Interviewer: What is the target, and where does the binder sit?

Designer: It is a probable Fe(2+)-trafficking protein from Stutzerimonas stutzeri. The binder, a nanobody, sits against its helices and neighbouring loops. All structures and binding outcomes here are computed predictions, not measurements.

Interviewer: The target sequence is: MTRTVNCRKYNQELPGLERPPFPGQKGEDIYNNISRQAWDDWQKHQTMLINERRLNMMNAEDRKFLQGEMDKFFSGEDYAKAEGYVPPSE

The starting nanobody, numbered sequentially rather than by an antibody scheme, is: QVQLVESGGGMVQPGGSLRLSCAASGFDLSFSTNSWVRRAPGKGPEWVSTIDQNDFLINYADSVKGRFTISRDNAKNTLYLQMNSLKPEDTALYYCAAVGLFEEEPHWGQGTQVTVSS

Modelled complex:
């Protein structure tokens, strides 16, 4: 039986993650409100941002930047701009 | 709550090999960036290698390329560093580090000693 959540990004019941991706309230929020599909899509976007901006994840300022981008991504706001780079093959 | 515990260090002859392990608890390595950092006697920290979330990006310091291999076993929540063709200059205390996106500071282990000498 696959666990589902009402996904905040796609506004429908979709398969959820098996466990929170981070400890704490942020991890619980994602676990309860973000589907596996939305999470996987964010992971692809995060990798692109890290490469494009040459982010160092050991740097707190770079983590804060990605935190903000994640919030935008899951809210749907500016998602098309970040995903406005939608290559034909993706 | 979160712990990183390194092991596998020891004494080895030049040209030898060691495999370091970093077992994580209270923290999922597959959703974090994981690094090995070493500190030689009397020296500051030197970055060795990094593996990102989901294994998409792996990078090495020039001084270890071709000799060291970083990997992660997500089922065991354990990070590894395979060290081959060891040299005396690889002698150092090797630390495991991990950081998730929402963490203010990286998590560090206590280190495991690697000594390469005749």
């Amino acid at each position: 039986m696959t666990r589902t959540v009402n996904c905040r990004k796609y506004n429908q019941e979709l398969p959820g993650l098996e466990r929170p991706p981070f400890p704490g309230q942020k991890g619980e929020d994602i676990y309860n409100n973000i589907s596996r599909q939305a999470w996987d899509d964010w992971q692809k976007h995060q990798t692109m941002l890290i490469n494009e901006r040459r982010l160092n994840m050991m740097n707190a300022e770079d983590r804060k930047f990605l935190q903000g981008e994640m919030d935008k991504f899951f809210s749907g706001e500016d998602y098309a701009k970040a995903e406005g780079y939608v290559p034909p093959s993706e | 709550q979160v712990q990183l515990v390194e092991s596998g260090g020891g004494m080895v002859q030049p040209g030898g090999s060691l495999r370091l392990s970093c077992a994580a608890s209270g923290f999922d390595l597959s959703f974090s960036t994981n690094s090995w950092v070493r500190r030689a006697p009397g020296k500051g920290p030197e970055w060795v290698s990094t593996i990102d979330q989901n294994d998409f990006l792996i990078n090495y310091a020039d001084s270890v390329k071709g000799r060291f291999t970083i990997s992660r076993d997500n089922a065991k929540n354990t990070l590894y560093l395979q060290m081959n063709s060891l040299k005396p200059e690889d002698t150092a205390l090797y630390y495991c580090a991990a950081v998730g996106l929402f963490e203010e500071e990286p998590h560090w282990g206590q280190g495991t000693q690697v000594t390469v000498s005749s």

The first candidate changes the binder's D to R at position 28, G to K at 100 and L to D at 101. What happens?

Designer: D28 forms a salt bridge with target R19, G100 grazes target R63, and L101 nestles among target F22, R63, L66, Q67 and M70. The set is predicted to weaken binding greatly, and no reliable pose emerges. Burying charge in leucine's place is one plausible cause.

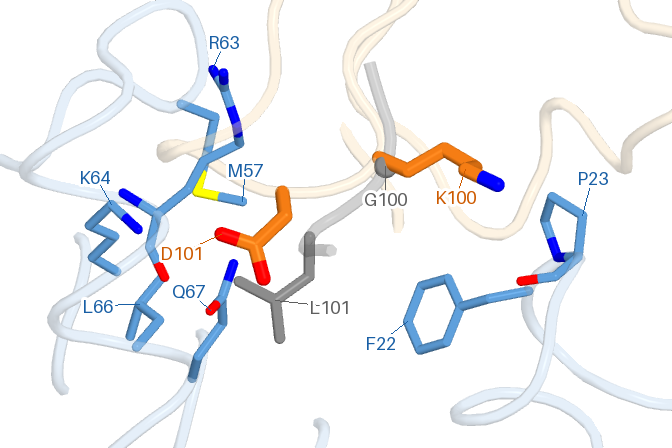
L to D at 101 and G to K at 100, overlaid on the earlier pose near target R63, L66 and Q67, with old side chains gray, new ones orange and target residues blue. The close-ups each come from a single predicted structure, whose polar contacts are dashed; a bond that most other predictions lack is treated as absent in the text.

Interviewer: And T to F at position 33, in CDR1?

Designer: T33 touches target M57. This replacement is predicted to strengthen binding greatly and is carried forward. The ring reaches target Q46 and I50 as well as M57, probably filling space that threonine leaves empty.

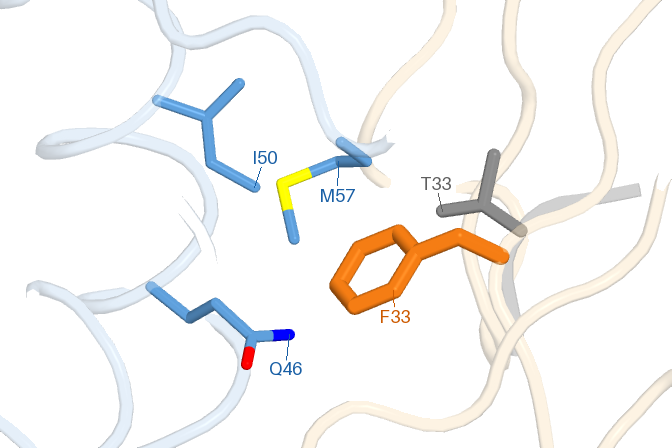
T to F at 33, beside target Q46, I50 and M57.

Interviewer: What about F to G at position 31, D to G at 52 and L to N at 57?

Designer: F31 lies against target P21, F22 and P23, D52 brushes target T47, and L57 meets target T47 and I50. Together they are predicted to be harmful. N57 keeps leucine's partners, but neither glycine makes a lasting contact, so lost packing may contribute.

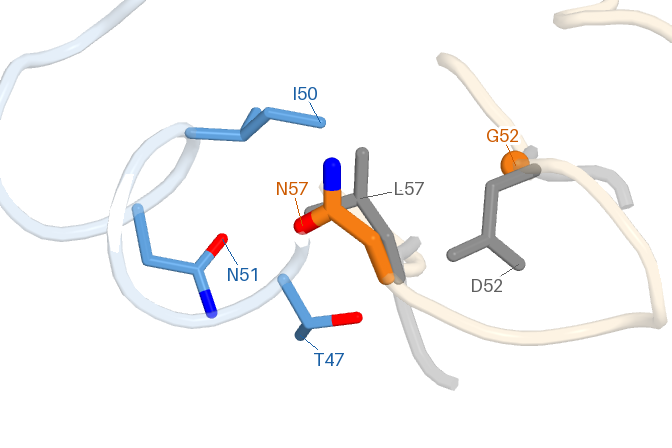
L to N at 57 and D to G at 52, near target T47, I50 and N51.

Interviewer: S to K at position 35?

Designer: S35 rests on target M58. Lysine is predicted to impair binding. It keeps that contact and hydrogen-bonds to target N56, but its charge may be costly in this sheltered spot.

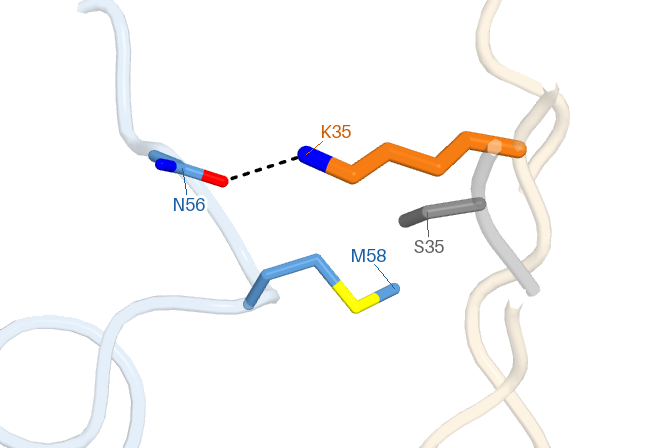
S to K at 35, beside target N56 and M58.

Interviewer: P to D at position 106, in CDR3?

Designer: P106 also leans on target M58. Aspartate is predicted to be very harmful, leaving no dependable pose. Proline probably offers both a nonpolar surface and support for the loop's shape.

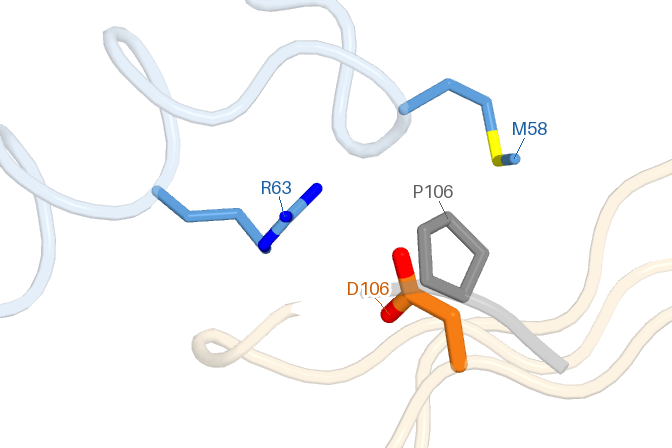
P to D at 106, overlaid on the earlier pose near target M58 and R63.

Interviewer: How about D to L at position 28, F to D at 31 and S to H at 32?

Designer: Of these, only F31 now holds the target steadily, along P21 to P23. The candidate is predicted to weaken binding. D31 forms a salt bridge with target R19, which L28 only skims, and H32 stays free. The bridge may not repay the lost ring.

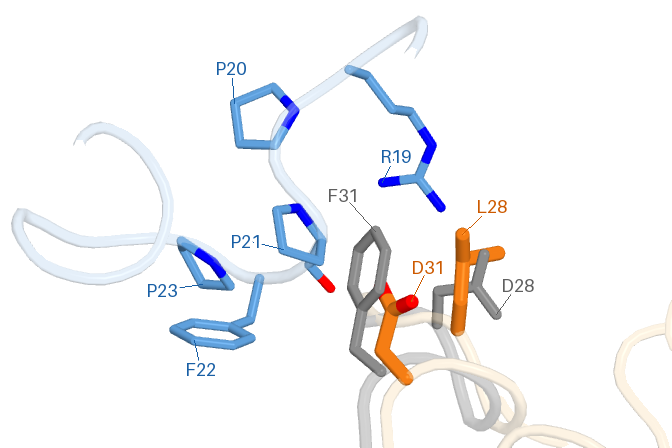
F to D at 31 and D to L at 28, along target R19 to P23.

Interviewer: D to K at position 28, S to I at 35 and F to W at 102?

Designer: D28 has no steady partner, S35 touches target M58, and F102 meets target F22, K26, Q67 and M70. This combination is predicted to improve binding and becomes the best design so far. K28 stays free, I35 adds target M57, and W102 adds target D71. Fuller packing seems likely, though this candidate cannot apportion credit.

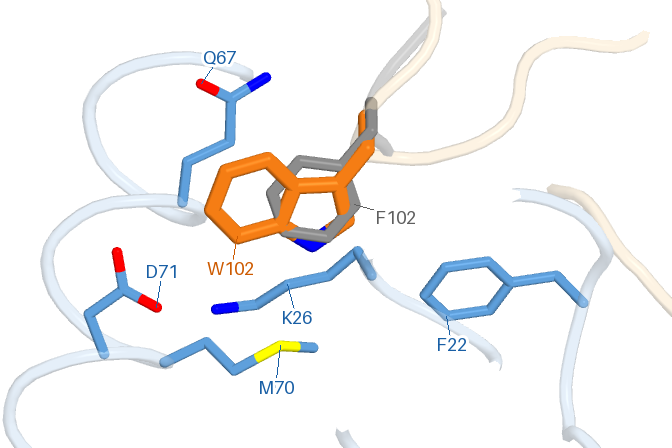
F to W at 102, among target F22, K26, Q67, M70 and D71.

Interviewer: What of F to Y at position 33, N to S at 54 and L to I at 57?

Designer: F33 covers target Q46, I50 and M57, N54 hydrogen-bonds to target Q43, and L57 touches target T47 and I50. These conservative replacements are predicted to be harmful together. Y33 adds a hydrogen bond to Q46 and S54 keeps the one to Q43, but I57 loses its contacts, and binder N59 loses its bond to target N51. Those losses may outweigh the gains.

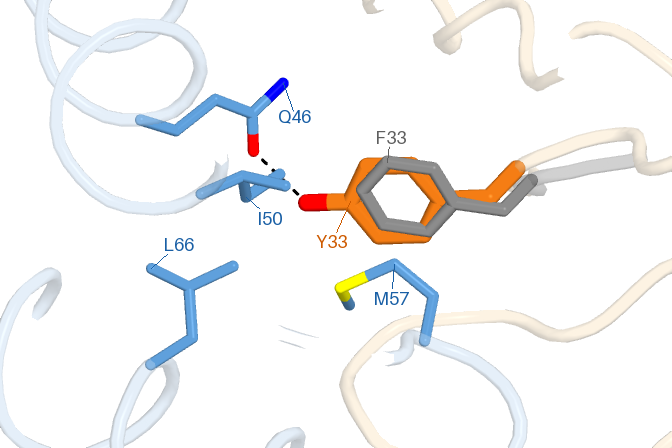
F to Y at 33, near target Q46, I50, M57 and L66.

Interviewer: And W back to F at position 102, alone?

Designer: W102 spans target F22, K26, Q67, M70 and D71. The reversal is predicted to weaken binding. Phenylalanine falls short of D71, suggesting that tryptophan's larger ring matters.

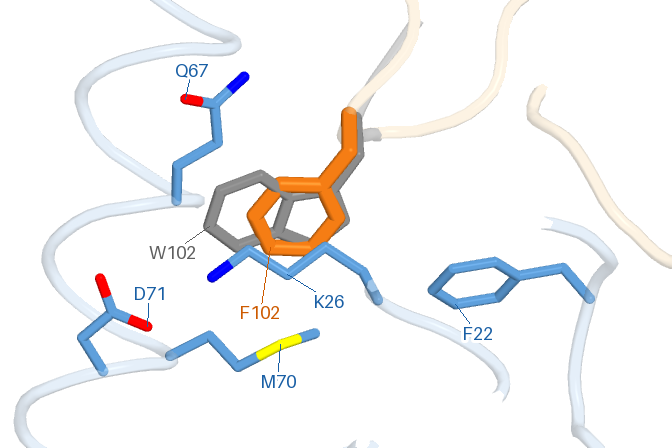
W to F at 102, among target F22, K26, Q67, M70 and D71.

Interviewer: F to D at position 31 by itself?

Designer: F31 lines target P21 to P23, and replacing it is predicted to impair binding. Aspartate pairs with target R19 and retains F22 and P23 but loses P21, apparently a poor trade here.

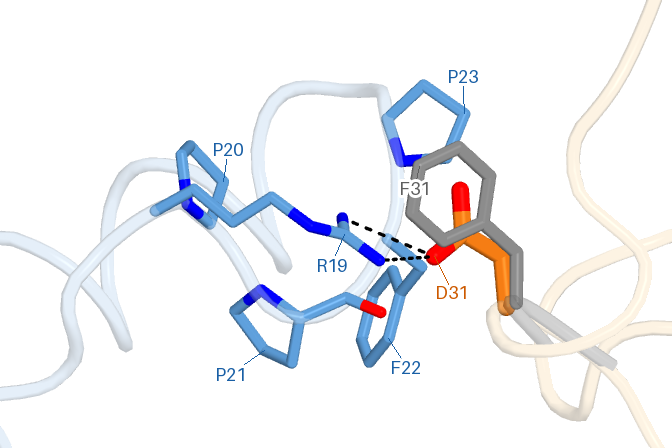
F to D at 31, along target R19 to P23.

Interviewer: Suppose F to D at position 31 comes with F to D at 56 and W to F at 102?

Designer: F31 and W102 have the partners just described, while F56 rests on target K44 and T47. The trio is predicted to be harmful. D31 bridges to target R19, D56 only brushes target Q43 and T47, and F102 misses target D71. The other two replacements each do poorly alone, so D56's share is unclear.

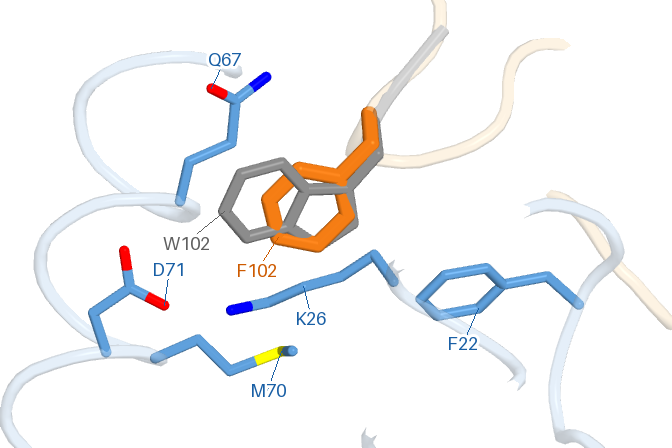
W to F at 102, near target F22, M70 and D71.

Interviewer: N to S at position 54 alone?

Designer: N54, in CDR2, hydrogen-bonds to target Q43. Serine is predicted to be harmless but brings no clear gain, so asparagine stays. The bond survives, suggesting that either small, neutral polar side chain serves.

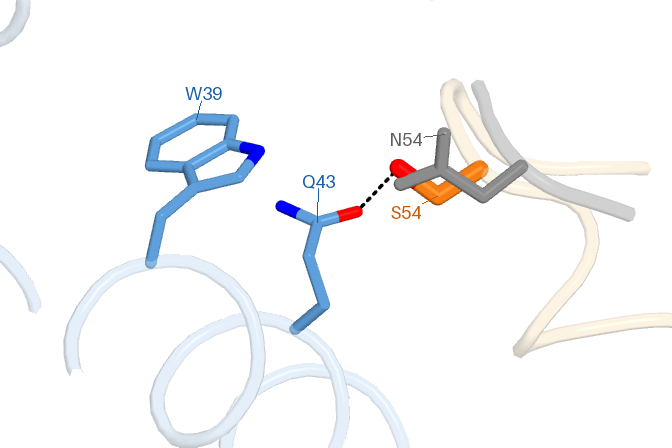
N to S at 54, beside target W39 and Q43.

Interviewer: F to D at position 31, N to D at 54 and W to F at 102?

Designer: The old residues hold the target's P21 to P23 loop, Q43 and the patch around M70, respectively. Binding is predicted to weaken. D31 loses P21 without gaining a salt bridge, D54 scarcely reaches Q43, and F102 loses target D71. Each loss may contribute.

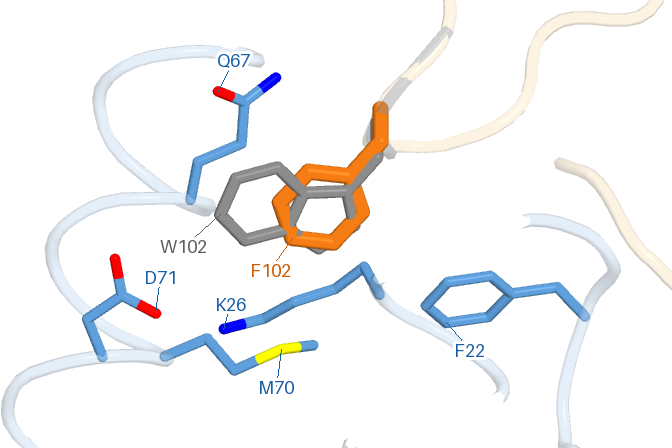
W to F at 102, near target K26, Q67 and D71.

Interviewer: What about F to Y at position 33, V to D at 99 and W to H at 102?

Designer: F33 sits on target Q46, I50 and M57, V99 on target R63, and W102 on the target's M70 patch. This candidate is predicted to impair binding severely. With no trustworthy pose, contacts cannot explain it, though making CDR3 more polar may undermine its packing.

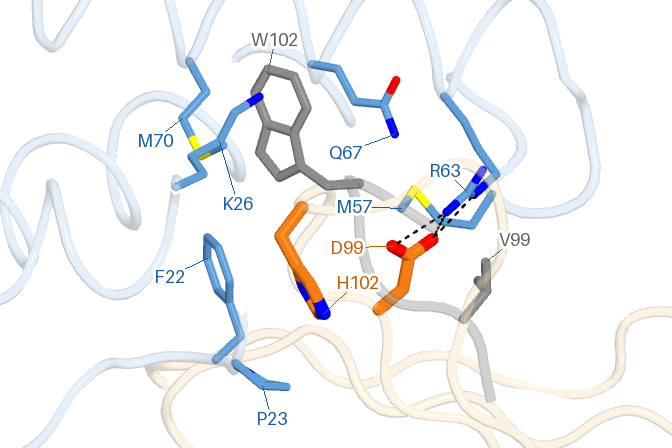
W to H at 102 and V to D at 99, near target F22, R63 and M70.

Interviewer: D to H at position 52, Q to T at 53 and W to H at 102?

Designer: D52 grazes target T47, Q53 grazes target Q43 and Q46, and W102 covers its usual patch. The set is predicted to be very harmful. H52 meets target Q46 and I50, T53 remains marginal, H102 loses target D71, and binder I35 loses target M57. The smaller ring at 102 may matter, but the contacts hardly explain so large a drop.

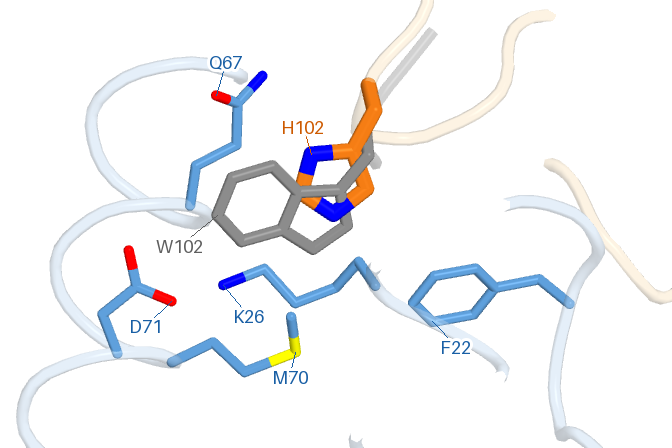
W to H at 102, among target F22, K26, Q67, M70 and D71.

Interviewer: F to D at position 31, D to G at 52 and F to T at 56?

Designer: F31 lines target P21 to P23, D52 skims target T47, and F56 touches target K44 and T47. Together the replacements are predicted to be helpful, and all are kept. D31 bridges to target R19 while touching F22 and P23, G52 has no steady partner, and T56 hydrogen-bonds to T47 through backbone and side chain. Binder Q53 now bonds to the backbone of target P21 and meets target W39, although N54 loses its bond to target Q43. Since D31 alone is unfavorable, the CDR2 replacements probably let the loops settle differently.

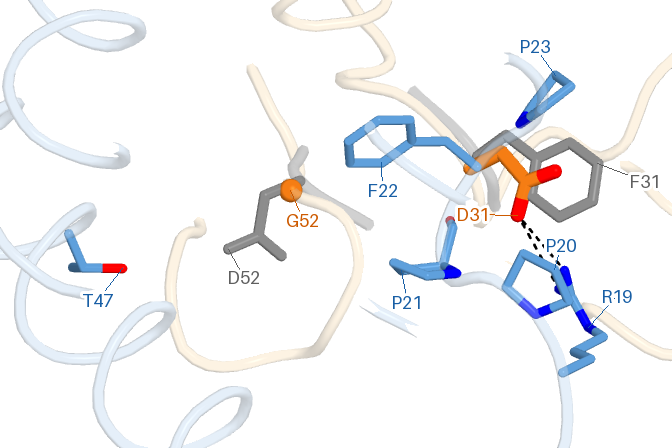
F to D at 31 and D to G at 52, near target R19 to P23 and T47.

Interviewer: Which design comes out best overall?

Designer: That one, which carries K28, D31, F33, I35, G52, T56 and W102 and is predicted to bind far better than the start. Its sequence is: QVQLVESGGGMVQPGGSLRLSCAASGFKLSDSFNIWVRRAPGKGPEWVSTIGQNDTLINYADSVKGRFTISRDNAKNTLYLQMNSLKPEDTALYYCAAVGLWEEEPHWGQGTQVTVSS

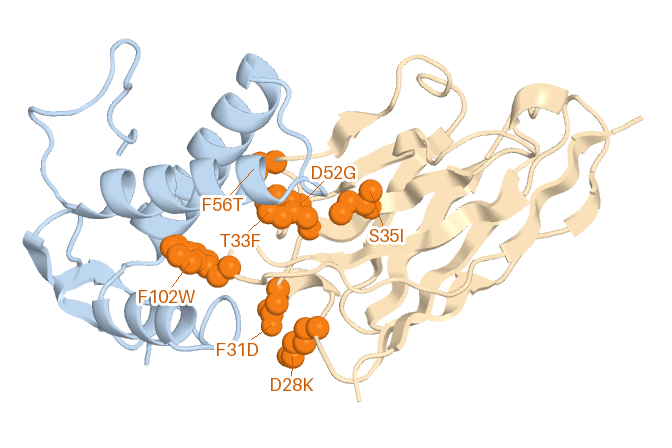
The whole final complex, with the target pale blue, the binder pale orange and side chains that differ from the start as orange spheres.

Interviewer: So what does this target want from a binder?

Designer: The predictions favor two aromatic anchors: phenylalanine at 33 against target Q46, I50 and M57, and tryptophan at 102 across the target's M70 patch. They also favor proline at 106 on target M58 and, judging only from combined replacements, nonpolar side chains at 35, 57, 99 and 101. Position 54 accepts asparagine or serine. Aspartate at 31 is favored only alongside glycine at 52 and threonine at 56; elsewhere, candidates keeping phenylalanine at 31 do better. The predictions argue against lysine at 35, aspartate at CDR3's nonpolar contacts and smaller rings at 102, and against assuming that an added hydrogen bond or salt bridge will pay for lost packing.